Designing a minibinder against a group II intron maturase domain

How can a small helical protein grip a surface where aromatic and aliphatic side chains lie beside arginines? It must cover the greasy groups while leaving charged and polar ones with partners or access to water. Our target is a group II intron maturase-specific domain-containing protein from Actinomycetes, possibly a single domain of it, and our binder has 88 residues.

Target sequence: MMFTAFLPAISNQALKRLSKTVRSWGLHRRTAQESSDLARTVNPVVRGWMNYYGRFYRSALYPLLDRINTYLLRWIQKKYRVGTKQALRRLARGHTSRPKYFAHWTWAAPAGARLRTTRAV

Starting binder: SELEKYLREILKRLHEAPDELFDLIEEKNLSPEVRERVQREQARFFADMGQVVDAMIKGASPEEILRKYEKAMKKKEKLIRLIEEAER

Predicted complex (target, then binder):
Amino acid sequence: MMFTAFLPAISNQALKRLSKTVRSWGLHRRTAQESSDLARTVNPVVRGWMNYYGRFYRSALYPLLDRINTYLLRWIQKKYRVGTKQALRRLARGHTSRPKYFAHWTWAAPAGARLRTTRAV
Amino acid sequence: SELEKYLREILKRLHEAPDELFDLIEEKNLSPEVRERVQREQARFFADMGQVVDAMIKGASPEEILRKYEKAMKKKEKLIRLIEEAER
């Protein structure tokens, strides 16, 4: 209880470093891989970040986690050769059917899912 | 209190350790395969750090908190060796 008063939020420098890590994965370029391979790459790392940095100030991570969704969107567009609207639908369906498939989806649903399911489940 | 000061010092060190690892990683030019291995080991370190913080929040004994802290720092040391050896 008292210790939460001494826990600082994640710094901007740390957020920049996590962002560089996400960019380094090049998820959008991994069109030869399946979504399970992407999840295998992303989930252990993101779960670690959520467990440590998110313990104190969860909302500070939301922009970073949303960025991962952007890379997944681009991956769908490239792998399946579909436009943004169709890719958003596929990503939203994936989240709806398996909301924990990517670890960060428990805190940051894909944009299409949020627009479609504001009150749903 | 002395307990509160002790735990605050542990938390300070725990907070500094991720930046030290990122500094080291940024100094190296790791191959894609090595970078992914380093990132996986870094994730294990972050998970251990989370266990230390969770123990503090739940009011675990100082001995348990120290044990978890030492486990996390040992993993940090192993990760540092991995990064340094991979550059060679």

Every structure and every change in binding here comes from computation, and none has been checked by measurement. Each trial mutates the current lead, initially the starting binder, and is judged against it.

1. Take E to L at position 4 and F to M at position 22, both in the binder's first helix. E4 has no steady contact, while F22 rests against the target's R17 and L18. Is this a worse binder? Prediction: yes, it binds worse, and the start remains the current lead. The complex cannot be modelled with confidence. Flexible methionine may replace a flat ring poorly, but either mutation could be responsible.

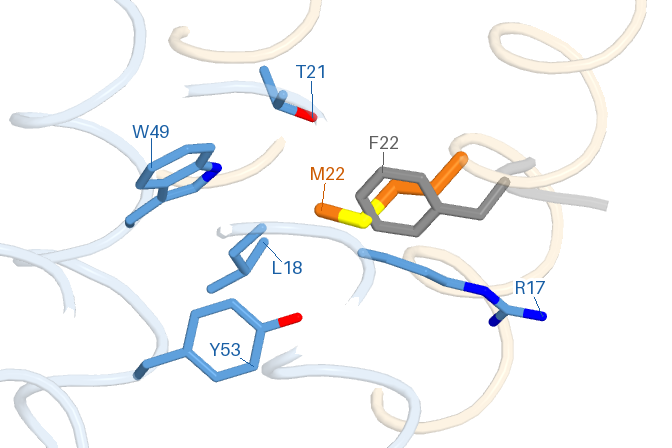
F to M at position 22 near target R17, L18 and W49, with the old side chain gray, the new one orange and target residues blue. Each close-up shows one of several predicted models, with close polar atoms joined by dashes; the text follows the consensus of the predictions, so the two can differ.

2. Consider L to Y at position 14 and V to L at position 53. L14's backbone hydrogen-bonds to target Y52, and V53, in the second helix, nestles among target L7, Y52, R55 and F56. Does the pair help, hurt or do neither? Prediction: it hurts, and is dropped. No reliable arrangement emerges. Both replacements are larger, so crowding is plausible.

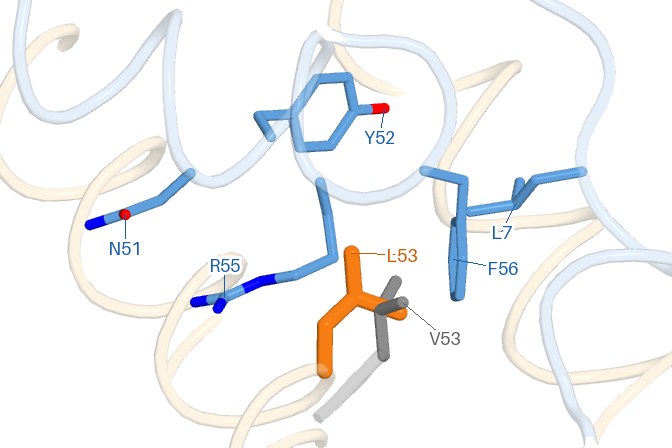
V to L at position 53, with target L7, Y52, R55 and F56.

3. Next come D to K at position 19 and F to N at position 46. D19 forms a salt bridge with target R17, and F46 lies against target G48, W49, Y52 and Y53. Should this variant bind more strongly? Prediction: no, far more weakly, so we discard it. Its placement is uncertain. Lysine may repel R17, and asparagine probably covers the aromatic patch poorly.

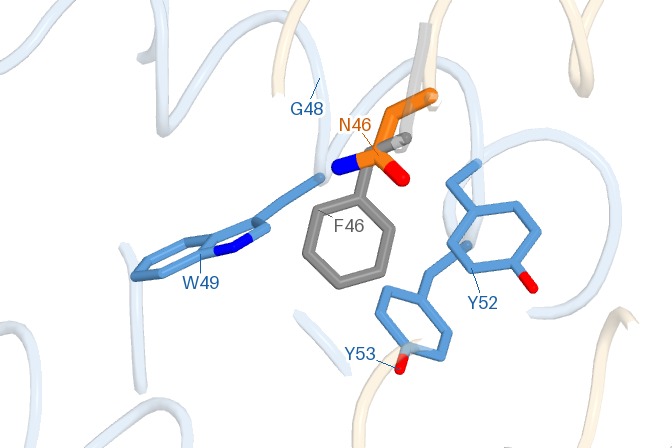
F to N at position 46, with target G48, W49, Y52 and Y53.

4. Try L to A at position 11 and A to N at position 47. L11 touches target L7, and A47 just grazes target G48. Does the binder stick better? Prediction: yes, binding improves, and both mutations enter the current lead. A11 now meets target F6, N47 hydrogen-bonds to target N51, and binder P18 settles against target Y52. The paired amides offer one explanation and a resettled first helix another, and this trial cannot separate them.

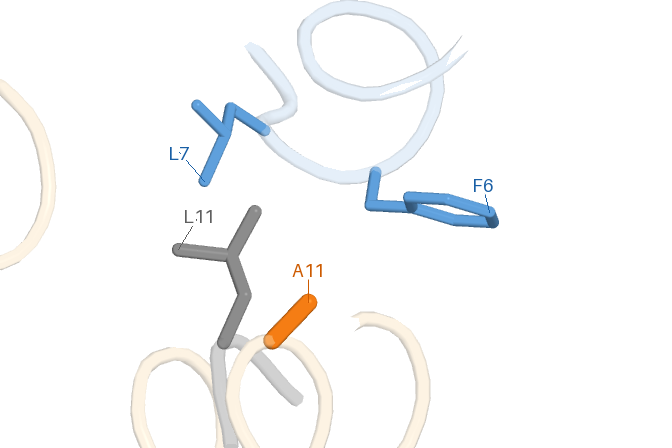
L to A at position 11, with target F6 and L7.

5. Now make D to E at position 23 and F to H at position 46. D23 pairs with target R17, and F46 covers the aromatic patch. Is the result a worse binder? Prediction: yes, far worse, and the current lead stays. E23 keeps the salt bridge and also leans on R17, but H46 retains only G48, losing W49, Y52 and Y53. The smaller, more polar ring is the likelier cause.

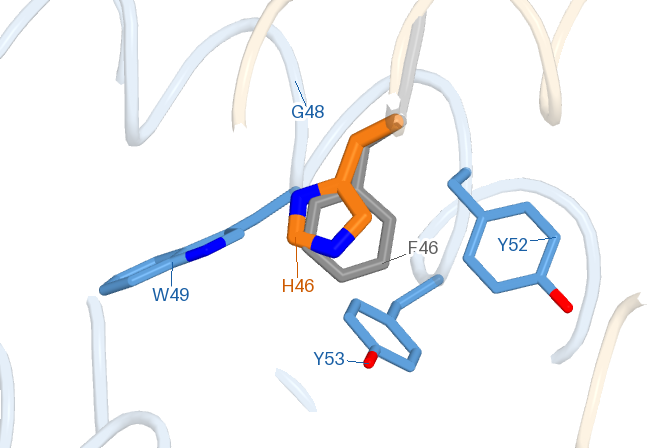
F to H at position 46, with target G48, W49, Y52 and Y53.

6. Take L to M at position 7 and P to Y at position 18. Binder L7 contacts target F3, and P18 contacts target Y52. How would you rate the pair? Prediction: it hurts badly, and is set aside. The model finds no convincing fit. Tyrosine may be too bulky for proline's place, though methionine could contribute.

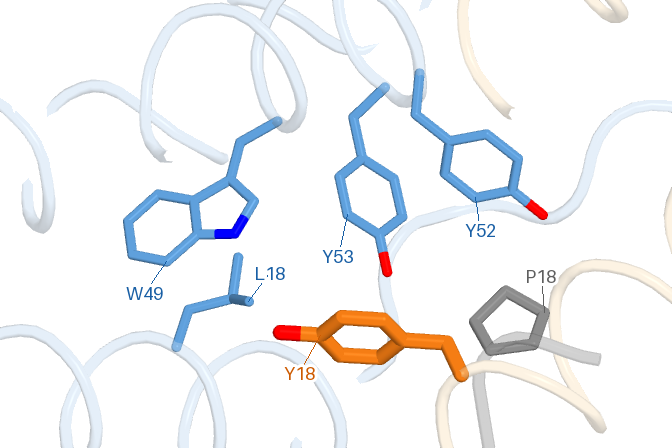
P to Y at position 18, with target L18, W49, Y52 and Y53.

7. Here is a single mutation, A to Q at position 43, where the second helix puts a methyl group against target V45. Is stronger binding expected? Prediction: no, it appears far weaker, and alanine stays. No trustworthy complex results. The helices probably approach too closely here to admit a long polar side chain.

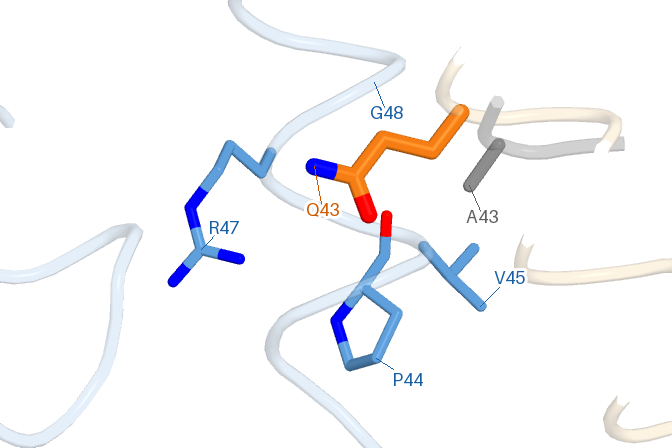
A to Q at position 43, with target P44, V45 and G48.

8. Consider R to Y at position 8 and F to Y at position 22. R8 lies along target F6, and F22 against target R17 and L18. Do the tyrosines improve the grip? Prediction: no, binding is much worse, and neither is kept. Y8 hardly reaches F6, while Y22 keeps L18 and trades R17 for a hydrogen bond to target W49. Binder P18 leaves Y52, A43 shifts from V45 to P44, D19 leans on R17, and E26 pairs with target K20. Accommodating the new hydroxyl at 22 may displace the binder, although Y8 could share the blame.

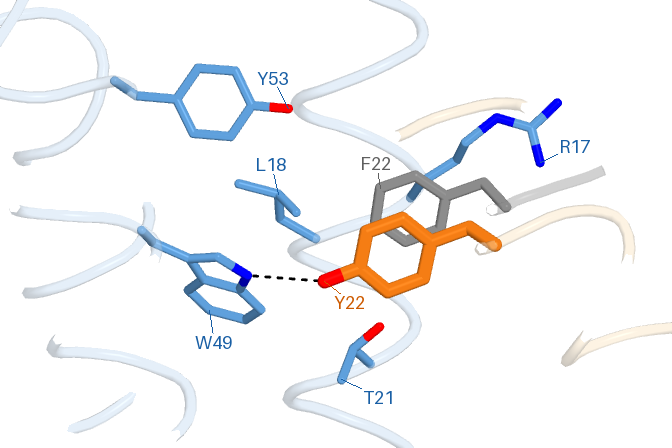
F to Y at position 22, with target R17, L18 and W49.

9. Next are F to K at position 46 and D to N at position 54. F46 occupies the aromatic patch, and D54 forms a salt bridge with target R55. Does this make a worse binder? Prediction: yes, by a wide margin, so the current lead stands. The binding geometry is unresolved. Putting charge on a greasy surface and neutralizing arginine's partner could both be costly.

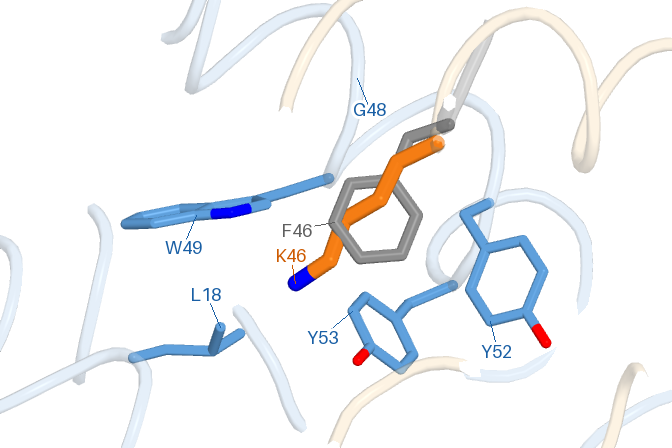
F to K at position 46, with target W49, Y52 and Y53.

10. Try A to L at position 11, restoring the original, with Q to Y at position 39. A11 touches target F6, while Q39 rests on target T21 and hydrogen-bonds to W25. Helpful, harmful or neutral? Prediction: harmful, and we keep neither. L11 returns to target L7, and Y39 keeps T21 without the hydrogen bond. Binder P18 loses Y52, and V53 and I57 lose R55, though D54 packs against it. The missing bond or the shifted packing could explain the decline.

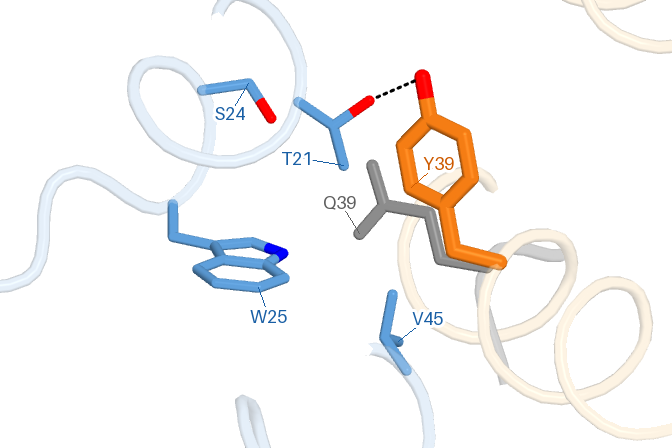
Q to Y at position 39, with target T21, S24 and W25.

11. Take I to Q at position 57 alone. This isoleucine in the second helix touches target L7 and R55. Should the variant bind more strongly? Prediction: yes, and it becomes the current lead. Q57 still meets L7 and hydrogen-bonds to the backbone of R55, while binder G50's backbone bonds to R55 and D54 packs against it. Glutamine seems to suit this spot by combining a hydrocarbon stem with a polar tip.

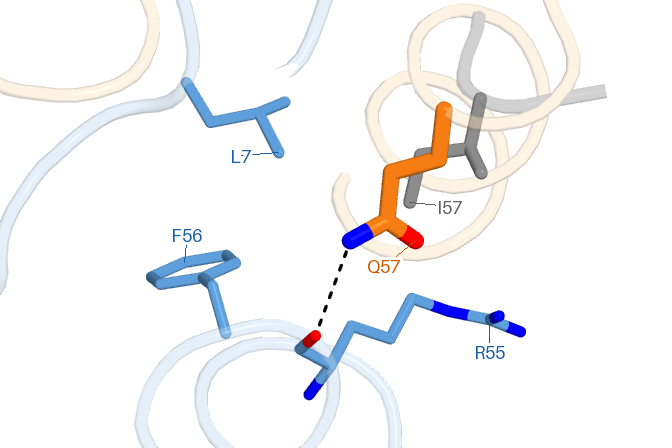
I to Q at position 57, with target L7, R55 and F56.

12. Now make P to Q at position 32 and A to G at position 43. P32, early in the second helix, has no lasting contact, and A43 touches target V45. Does the binder hold on better? Prediction: yes, and both mutations join the current lead. Q32 brushes target S24, W25 and R30, G43 skims P44, V45 and G48, and binder R40 gains contact with P44. Glycine may allow a closer approach, but replacing proline could also matter.

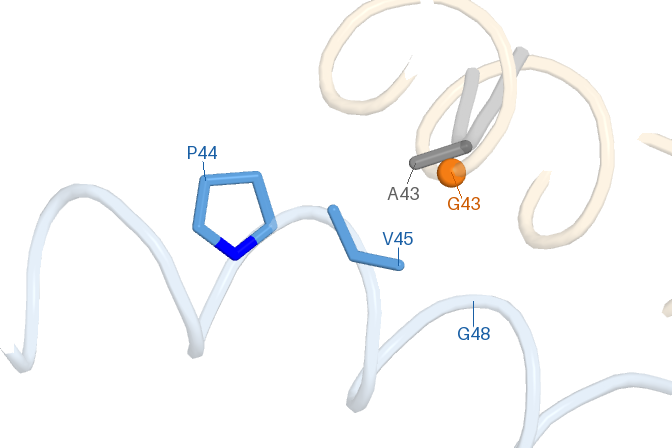
A to G at position 43, with target P44, V45 and G48.

13. Consider R to A at position 8 and K to A at position 28. R8 contacts target F6, whereas K28, in a loop, has no steady partner. Is this a worse binder? Prediction: no, it binds about the same, and the current lead is unchanged. A8 only grazes F6 and A28 stays clear, suggesting that R8's packing contributes little.

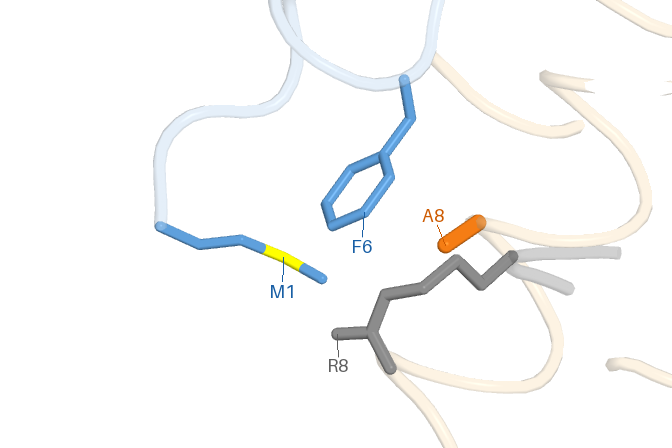
R to A at position 8, with target M1 and F6.

14. Try L to I at position 21, a first-helix residue with no persistent target contact. How do you rate it? Prediction: neutral, and leucine stays. Isoleucine makes no steady contact either, so the interface probably hardly notices.

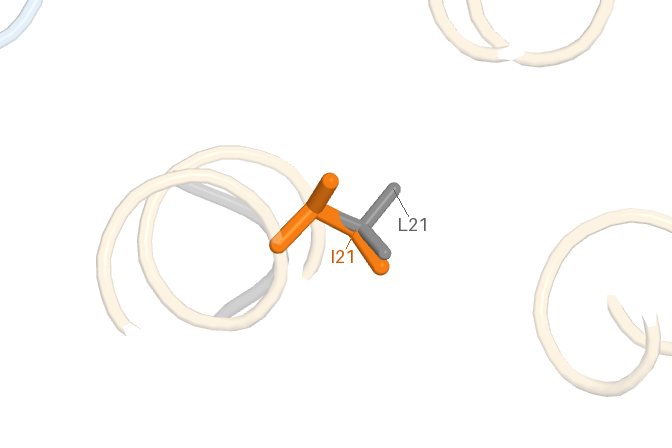
L to I at position 21, with no target residue close enough to draw.

15. Next come E to H at position 26 and G to S at position 43. E26 forms a salt bridge with target R17, and G43 skims target P44, V45 and G48. Is stronger binding expected? Prediction: no, far weaker, and both are rejected. H26 loses the bridge and merely brushes target K20, while D19 leans on R17. S43 hydrogen-bonds to the backbone at P44 and G48, which apparently cannot offset the lost charge, crowding at 43, or both.

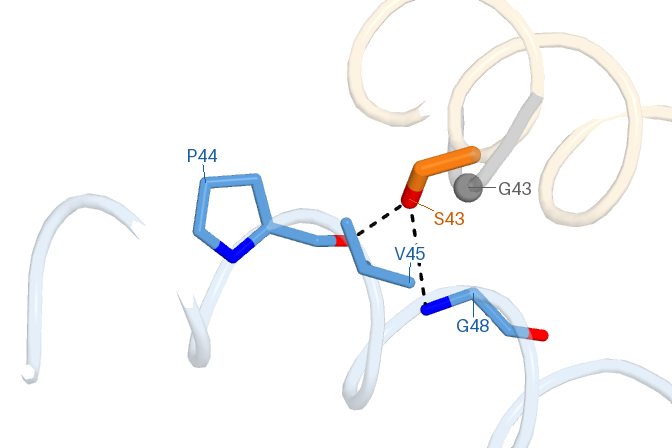
G to S at position 43, with target P44, V45 and G48.

16. Take E to D at position 4 and A to Y at position 11. E4 lacks a steady contact, and A11 touches target F6. Does the binder stick better? Prediction: no, binding stays roughly where it was, as does the current lead. D4 remains unengaged and Y11 lies against F6. Position 11 apparently has room for a ring, so small size alone is a poor explanation for trial 4.

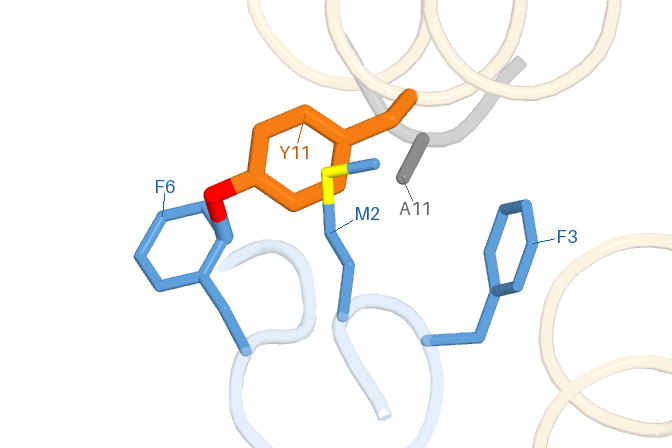
A to Y at position 11, with target M2, F3 and F6.

The best design is the one from trial 12, predicted to bind far better than the start, with a confidently modelled interface. It carries L to A at position 11, P to Q at 32, A to G at 43, A to N at 47 and I to Q at 57.

Final binder: SELEKYLREIAKRLHEAPDELFDLIEEKNLSQEVRERVQREQGRFFNDMGQVVDAMQKGASPEEILRKYEKAMKKKEKLIRLIEEAER

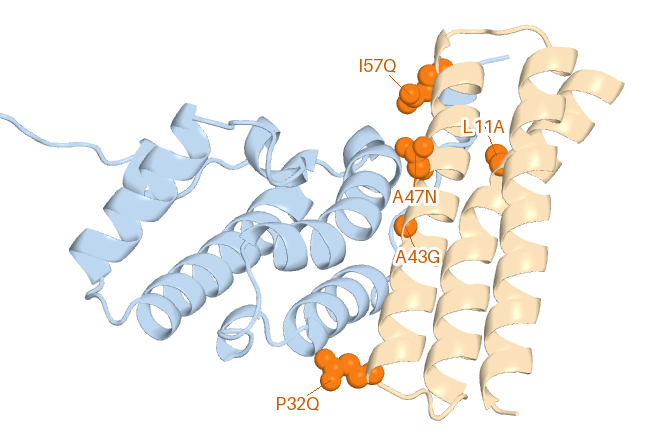
The whole final complex, with the target pale blue, the binder pale orange and side chains that differ from the start as orange spheres.

So what does this target want? The predictions favor a nonpolar core, with binder F46 over target W49, Y52 and Y53, F22 against R17 and L18, and compact P18 and V53 beside Y52. Around it they favor acids: D19, D23 and E26 facing target R17, E36 facing R30, and D54 facing R55. They also favor amides, with Q39 bonding to target W25, N47 to N51, and Q57 beside L7. The glutamine at 57 is the one gain traced to a single mutation, although its hydrogen bond is not evident in the final model.

Position 43 appears to need glycine or alanine, while 8, 11 and 21 look more forgiving. The predictions argue against a long side chain at 43 and, less directly because those mutations came in pairs, against polar residues at 46, replacing F22, adding bulk at 18 or 53, and removing the acids that face the target's arginines.